Nanobody substitutions against a Methylotenera FMN-binding protein

The nanobody covers a mostly helical surface of an FMN-binding protein from Methylotenera sp., where greasy side chains lie among acids and histidines near the chain's end. All structures and binding outcomes here come from computation, not measurement.

Target sequence: MIIPVTLWAEPYLTTAQFLENAFGASQPKIETLWITKDVAVQTEKILGHAPKQLRIRYWSNASQTAWILDEVGKEEPITAGFVIQSGKLNQAMVLNYRESRGGEVRHSNFLKQYQGADLQKDYQLDKNIDGISGATLSVRAMGRMARLALYYDHISHSETLLTEPH

Starting nanobody: QVQLVETGGGLVQAGGSLRLSCATSGFTFGPLLMGWYRQAPGKERELVASIAILGKIKYADSVKGRFTISRDNAKNTISLEMNSLKPDDTAVYYCNIRLGLSPSSDNWGQGTQVTVSS

Predicted complex (target, then binder):
């Protein structure tokens, strides 16, 4: 009996394809966000669980940041990419989806709803995101990752601001 | 509406200590920067200390080694421990937060007087 690895669909997008889509011919800077104690506390409030990593790699240029995040939908992780410009979501994409149901979160009709979304003071999005029947857990995971990317983008600017004169 | 409330100012003799505190509220995320500025009569407002949400700190040269800033992101408070105070430290001390990338996102407290006598 053979369990063919080819039954697992390839990722919808590789990291390189996502970054090319986000930055075009530009070469983004590769950066590190350190998950300090206070960042971890807020991450846990957004995700409902502790972060799994001590640091998050991200990509930036003068106008935008890009984030690749993983969250479990029902039983397996969804890998999603988020591009943030001027503190708002510009783009959300699914890079990999690993379950038989709920993959509709990768479709452009769902994902375009995130465009222009921002975080409110309660860390919820300022837009209503219509769900997908039969994909509730996947939609919720996408929402958690979108909110997390916006939070990480916001705090990623703090040390640069510290060194600038006022 | 963003609010900043300073406490802990007062009169102290040279060589003494004070601890300033600032409670902040009314914003979406923890501020990118929180800090203390001061302004003596006839002088421009100057940075005393600033602390970023990720933990990096900047001090004015005139206070390094004497002052210690800290922030509590869960409570949205900052503190300034001021030791070995000098008459030149006399000023109104203002709590400040920077919410975003634009300087227009700066928010200021009303200030608390610190007076250091000889």
């Amino acid at each position: 009996m053979i369990i063919p690895v080819t039954l697992w669909a390839e990722p919808y997008l590789t990291t390189a394809q996502f970054l090319e889509n986000a930055f075009g011919a530009s070469q983004p800077k590769i950066e590190t966000l350190w998950i300090t104690k206070d960042v971890a506390v807020q991450t846990e409030k957004i995700l409902g669980h502790a972060p799994k990593q001590l640091r998050i790699r991200y990509w930036s240029n003068a106008s935008q940041t890009a984030w690749i995040l993983d969250e479990v939908g029902k039983e397996e992780p969804i890998t999603a990419g988020f591009v943030i410009q001027s503190g708002k979501l510009n783009q959300a994409m699914v890079l990999n989806y690993r379950e038989s149901r709920g993959g509709e979160v990768r479709h452009s009709n769902f994902l375009k709803q995130y465009q222009g979304a921002d975080l409110q003071k309660d860390y919820q999005l300022d837009k209503n995101i219509d769900g997908i029947s039969g994909a509730t857990l996947s939609v919720r995971a996408m929402g958690r990752m979108a909110r997390l990317a916006l939070y990480y983008d916001h705090i990623s600017h703090s040390e640069t601001l510290l060194t600038e004169p006022h | 509406q963003v609010q900043l409330v300073e406490t802990g100012g007062g009169l102290v003799q040279a060589g003494g200590s004070l601890r300033l505190s600032c409670a902040t509220s009314g914003f979406t995320f923890g501020p990118l920067l929180m800090g203390w500025y001061r302004q003596a009569p006839g002088k421009e407002r100057e940075l005393v200390a600033s602390i970023a949400i990720l933990g990096k700190i900047k001090y004015a040269d005139s206070v390094k080694g004497r002052f210690t800033i800290s922030r509590d992101n869960a409570k949205n408070t900052i503190s300034l421990e001021m030791n070995s105070l000098k008459p030149d430290d006399t000023a109104v001390y203002y709590c400040n937060i920077r919410l975003g990338l634009s300087p227009s996102s700066d928010n200021w407290g009303q200030g608390t007087q610190v007076t250091v006598s000889s």

Numbering runs sequentially along each chain, not by an antibody scheme. Substitutions are always in the binder, and each variant is made from and compared with the baseline, the best design so far.

1. Q: Is T28N+K58F a favourable change for binding? A: No, it is predicted to be strongly unfavourable. In the baseline, CDR1 Thr28 hydrogen-bonds to the backbone of target Lys121, and CDR2 Lys58 lies against target Leu162. The variant cannot be placed reliably, so its contacts cannot show which substitution is responsible.

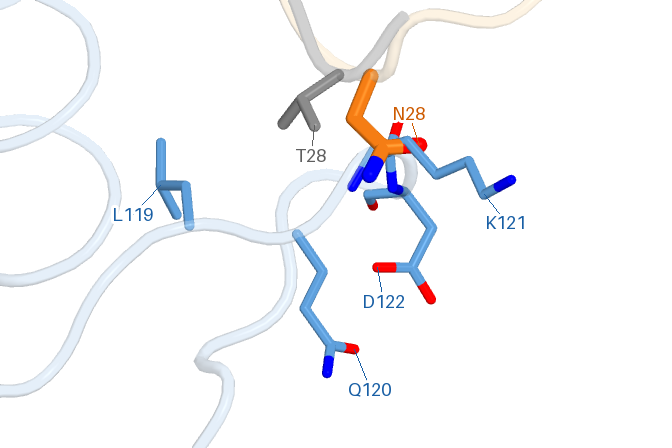
T28N laid onto the baseline pose near target Leu119, Gln120 and Lys121, with the old side chain gray, the new one orange and target residues blue. Here and below, any dashes link polar atoms that lie close in one sampled model; the description keeps to bonds found in a majority of the models.

2. Q: Should K58L+D106S be considered a gain-of-binding variant? A: Yes, it gains predicted binding and becomes the baseline. Leu58 meets target Leu162 as lysine did, plausibly a better match because it brings no charge to a greasy partner. CDR3 position 106 only grazes target His166 before and after, and the backbone of binder Thr28 gains a hydrogen bond to target Lys45. Neither substitution can be credited alone.

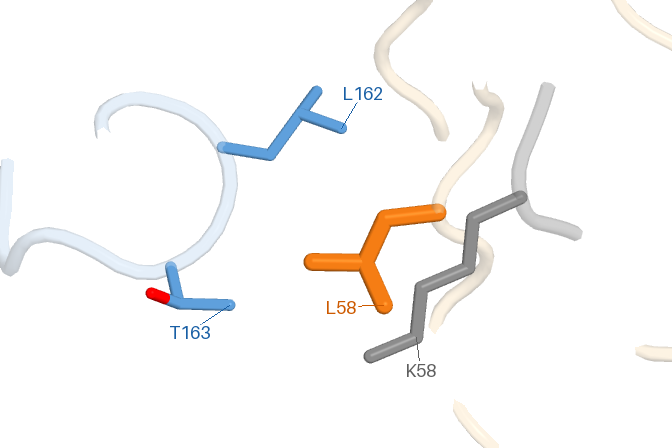
K58L beside target Leu162 and Thr163.

3. Q: Would you keep I53F+L54F or drop it? A: Drop it; predicted binding suffers. Both original CDR2 residues rest against target Ile155. Phe53 leaves it for target Val39 and a backbone hydrogen bond to Ser158, while Phe54 adds target Thr36 and Val39. The rings reach further but may fit less well than the branched chains.

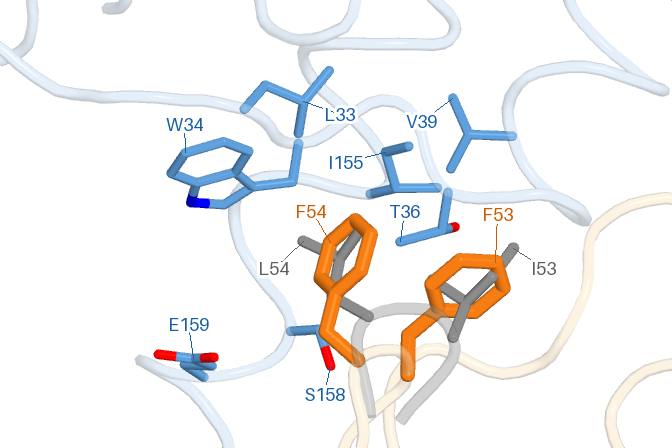
I53F+L54F among target Leu33, Thr36, Val39, Ile155 and Ser158.

4. Q: Should F29W+K56E be avoided? A: Yes, predicted binding drops sharply, and no dependable pose emerges. In the baseline, CDR1 Phe29 sits among target Gln42, Lys121 and Tyr123, and CDR2 Lys56 lies along target Glu159 and Leu162. Tryptophan may be too bulky, or Glu56 may repel Glu159.

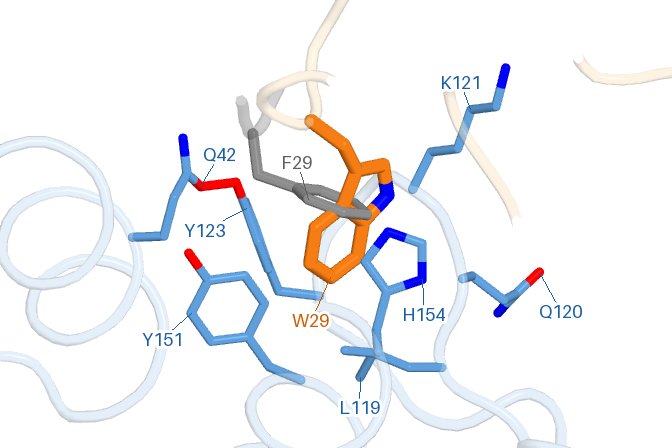
F29W with target Gln42, Lys121, Tyr123 and Tyr151.

5. Q: Is binding preserved in L32F+L58E? A: No, it is predicted to be greatly reduced. CDR1 Leu32 nestles among target His154, Ile155 and Leu161, where a ring might not fit, and Glu58 would put a charge beside target Leu162. Both explanations are tentative, since the variant's placement is uncertain.

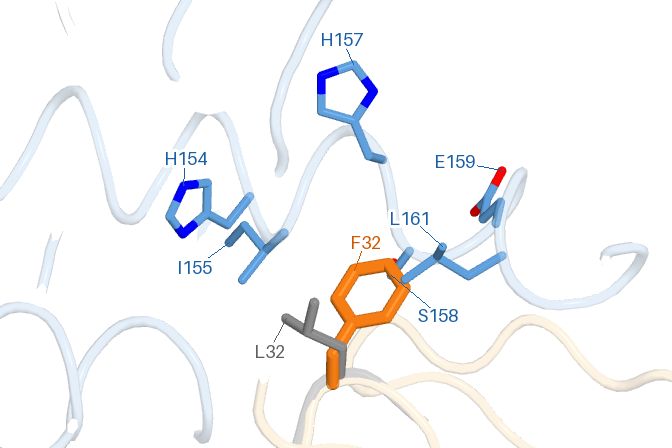
L32F laid onto the baseline pose near target His154, Ile155 and Leu161.

6. Q: Could you say whether G30L+L33A is favourable? A: It is computed to be very unfavourable. In CDR1, Leu30 keeps glycine's backbone hydrogen bond to target Gln42 and adds contact with Asp38 and Gln42. Binder Leu33 spans target Leu161 and Leu162, whereas alanine reaches only Leu161. That lost hydrophobic cover is a plausible cause, though this pair cannot establish it.

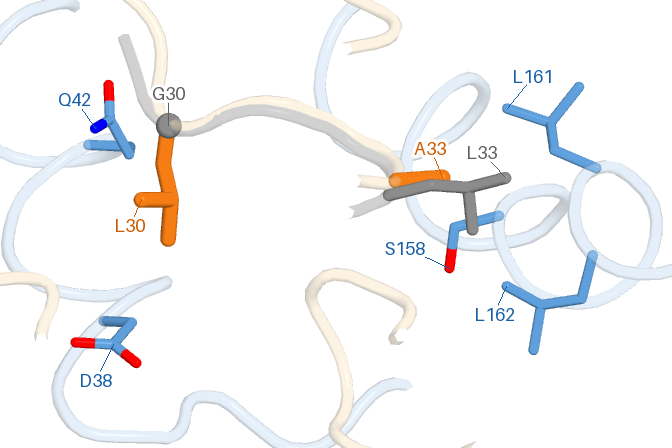
G30L+L33A with target Asp38, Gln42, Leu161 and Leu162.

7. Q: Does L58W+N96T count as a gain-of-binding variant? A: No, it loses a great deal of predicted binding. Trp58 retains target Leu162 and extends to Thr163, while CDR3 position 96 still only brushes target His166. Further contacts appear elsewhere, so the contacts do not explain the loss.

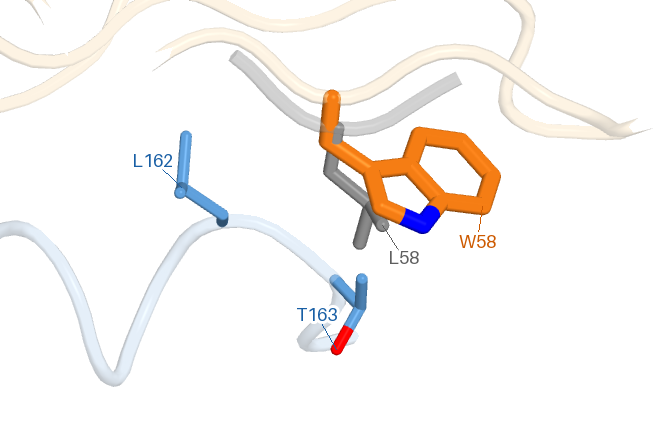
L58W against target Leu162 and Thr163.

8. Q: Would you keep or drop S50R+L101D? A: Drop it; modelled binding suffers badly. CDR2 Ser50 hardly meets the target, whereas arginine hydrogen-bonds to the backbone of target Leu162 and Glu164. In CDR3, Asp101 keeps only His157 of the two target histidines that leucine touches. The pose shifts and binder Thr28 loses its bond to target Lys45, perhaps because the long arginine displaces the binder or aspartate is a poor replacement for leucine.

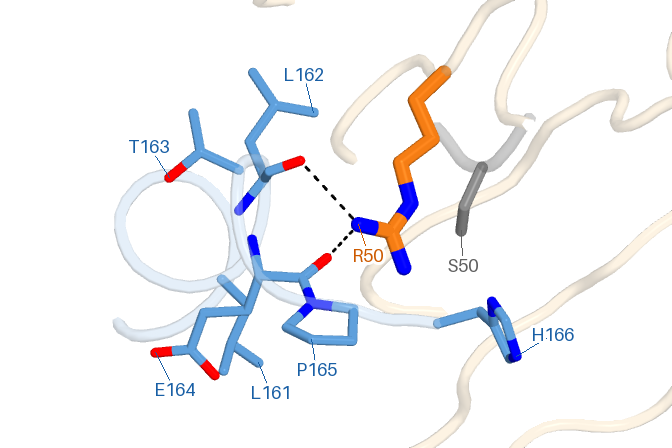
S50R near target Leu162, Thr163 and Glu164.

9. Q: Is L33V one to avoid? A: Yes, predicted binding drops. Valine still touches target Leu161 and Leu162, but binder Thr28 loses target Lys45 and binder Leu101 trades target His154 for Leu161. This single substitution suggests that leucine's extra reach helps seat the binder, consistent with the alanine result.

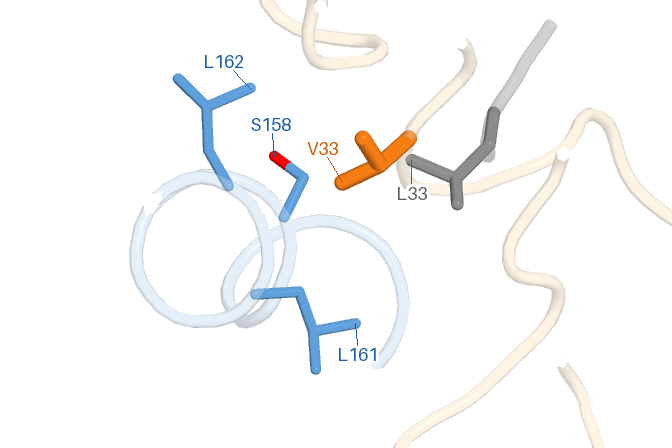
L33V facing target Ser158, Leu161 and Leu162.

10. Q: Does N96R+L101F preserve binding? A: Yes, predicted binding is essentially preserved, and the baseline stays. Arg96, like asparagine, only skims target His166. Phe101 keeps target His154 and His157 and adds Ser158 and Leu161, while binder Leu32 loses His154. A ring seems tolerable here, without a net benefit in this pairing.

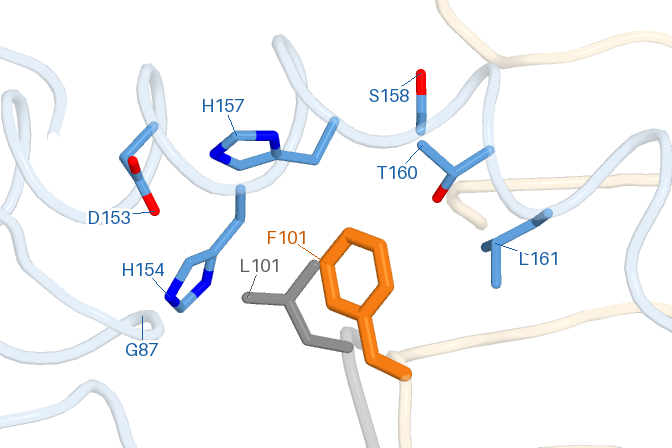
L101F with target His154, His157, Ser158 and Leu161.

11. Q: Is I51L a favourable change? A: No, the prediction is strongly unfavourable, with no reliable placement of the binder. CDR2 Ile51 scarcely reaches target Leu162, so direct contacts do not explain this. Its branched shape may instead support the loop that presents the neighbouring residues.

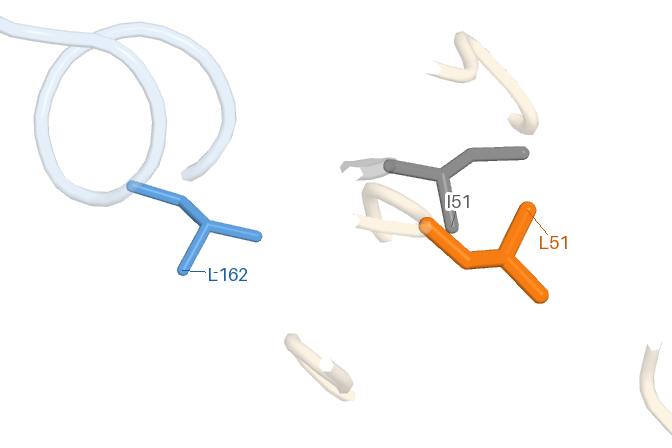
I51L near target Leu162.

12. Q: Should G30L be considered a gain-of-binding variant? A: Yes, it gains predicted binding and is the new baseline. The backbone hydrogen bond to target Gln42 remains, and leucine now leans against target Asp38 and Gln42, probably covering surface that glycine leaves bare. Binder Leu54 loses target Leu33, yet the balance is positive. This points to L33A as the liability in variant 6.

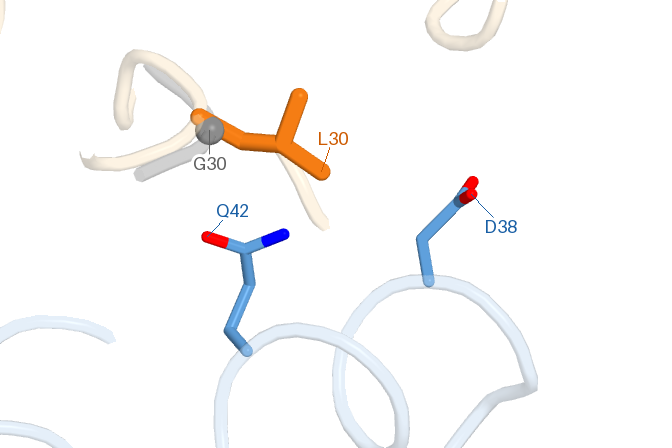
G30L beside target Asp38 and Gln42.

13. Q: Would you keep T28D or drop it? A: Either way; predicted binding hardly shifts, so Thr28 stays. Aspartate keeps the backbone hydrogen bond to target Lys45 but gives up threonine's contacts with target Lys121 and Tyr123. Binder Phe29 meanwhile gains target Gln42, Lys45 and Ile46, which may compensate.

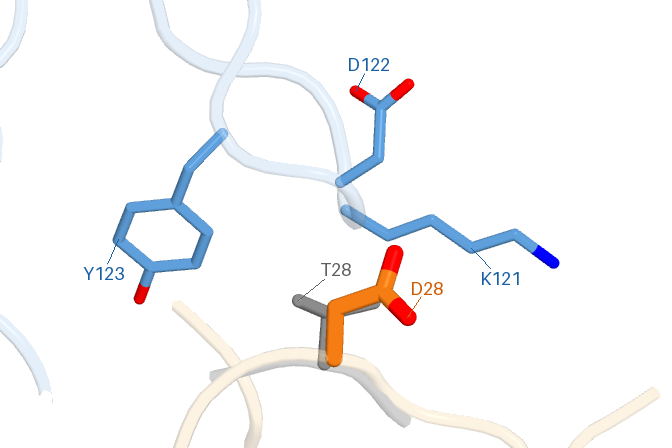
T28D near target Lys121, Asp122 and Tyr123.

14. Q: Should L30R+L33Y be avoided? A: Yes, computed binding falls steeply. Arg30 trades leucine's packing for a salt bridge with target Asp38, and Tyr33 reaches target His166 as well as Leu161 and Leu162. Binder Thr28 loses target Lys121 and Tyr123, and framework Asn73 stops packing against Asp38. The larger side chains may unsettle CDR1, and an exposed salt bridge often repays little.

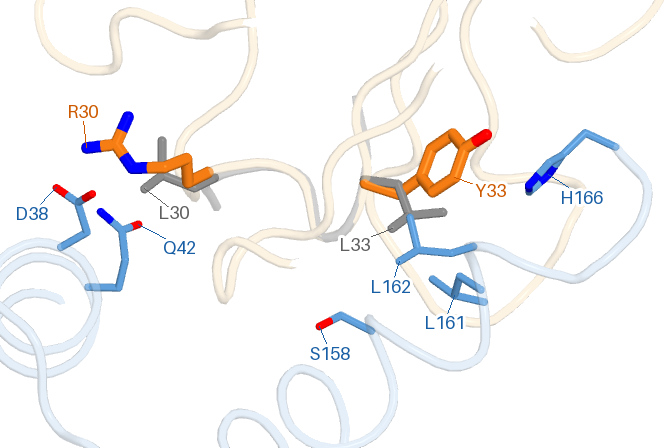
L30R+L33Y with target Asp38, Gln42, Leu161, Leu162 and His166.

15. Q: Is binding preserved in F29L+I53L? A: No, it is predicted to be reduced. Leu29 still meets target Tyr123 and Tyr151 and exchanges Leu119 for Gln42 and Ile46, while Leu53 keeps target Ile155. Binder Thr28 loses its bond to target Lys121. An aromatic ring may suit the two tyrosines better, but position 53 could equally be responsible.

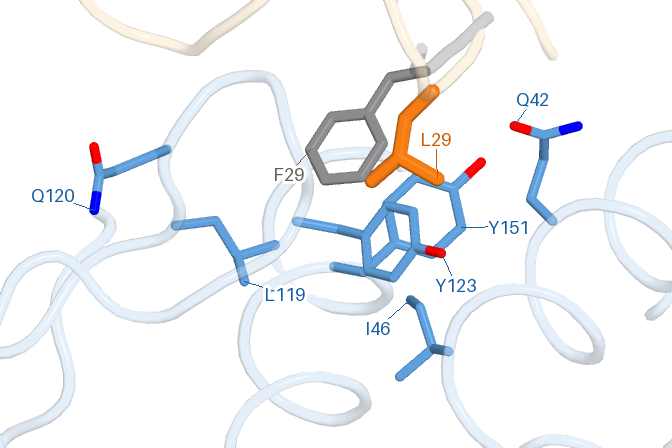
F29L among target Gln42, Ile46, Tyr123 and Tyr151.

16. Q: Could you say whether M34Q+N96L is favourable? A: Yes, it is predicted to be favourable and becomes the baseline. Leu96 settles against target His166, which asparagine only grazes, plausibly giving the ring a nonpolar surface to rest on. CDR1 position 34 has no lasting target contact as either residue, but could act indirectly, so credit stays with the pair. Binder Phe29 gains target Gln42, Lys45 and Ile46 as Thr28 releases Lys121 and Tyr123.

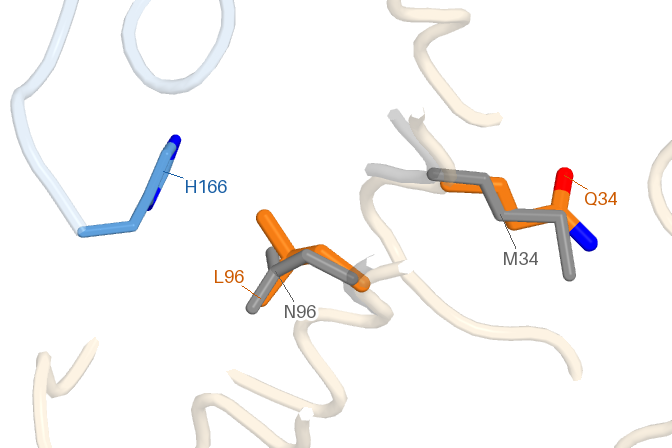
M34Q+N96L shown with target His166.

17. Q: Is L30F+S106F a gain-of-binding variant? A: No, the predicted loss is large. Phe30 adds target Val41 to leucine's contacts, and Phe106 reaches target Glu164. However, binder Phe29 loses target Tyr151, and binder Leu33 loses target Leu162 and His166. The added bulk may pull established hydrophobic contacts apart.

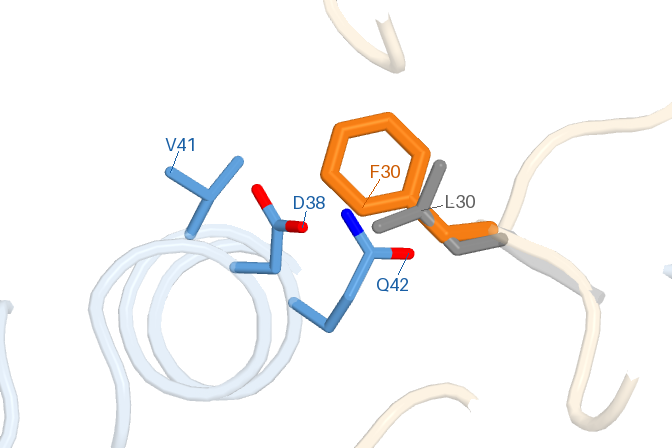
L30F against target Asp38, Val41 and Gln42.

The best design overall is variant 16, which carries G30L+M34Q+K58L+N96L+D106S and is predicted to bind far better than the start, with a confidently modelled interface.

Final nanobody: QVQLVETGGGLVQAGGSLRLSCATSGFTFLPLLQGWYRQAPGKERELVASIAILGKILYADSVKGRFTISRDNAKNTISLEMNSLKPDDTAVYYCLIRLGLSPSSSNWGQGTQVTVSS

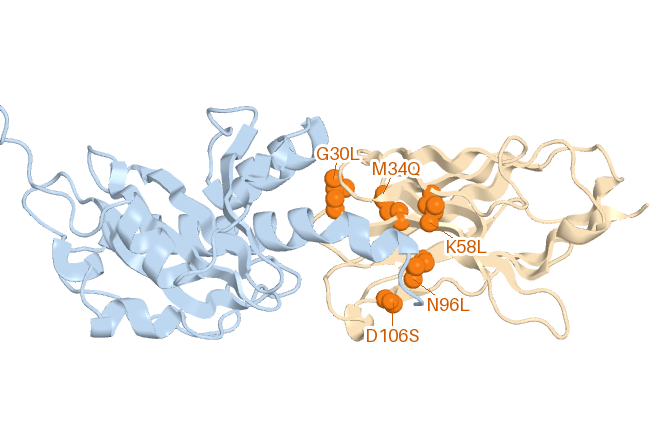
The whole final complex, with the target pale blue, the binder pale orange and side chains that differ from the start as orange spheres.

The predictions favour medium-sized hydrophobic side chains along the target helix from His154 to Leu162. Binder Leu32, Leu33, Ile53, Leu54, Leu58 and Leu101 cover this stretch, with Lys56 beside target Glu159. The clearest preference is for leucine over valine at binder position 33, while position 101 appears to tolerate phenylalanine.

On the neighbouring surface, they favour binder Leu30 against target Asp38 and Gln42, alongside Phe29 between target Ile46, Tyr123 and Tyr151. Position 28 bonds through its backbone and accepts threonine or aspartate. At the target's tail, binder Leu96, Tyr37, Arg98 and Trp108 surround His166, and Arg98 forms a salt bridge with Glu164, although none of these contacts is tested alone.

The predictions argue against shortening binder Leu33 or replacing Ile51 with leucine. With less certainty, because the evidence comes from pairs, they also disfavour larger rings at binder positions 29, 30, 32, 33, 53, 54 and 58, and new charges at 30, 50, 56, 58 and 101. Extra contacts, even hydrogen bonds and salt bridges, do not by themselves improve predicted binding to this surface.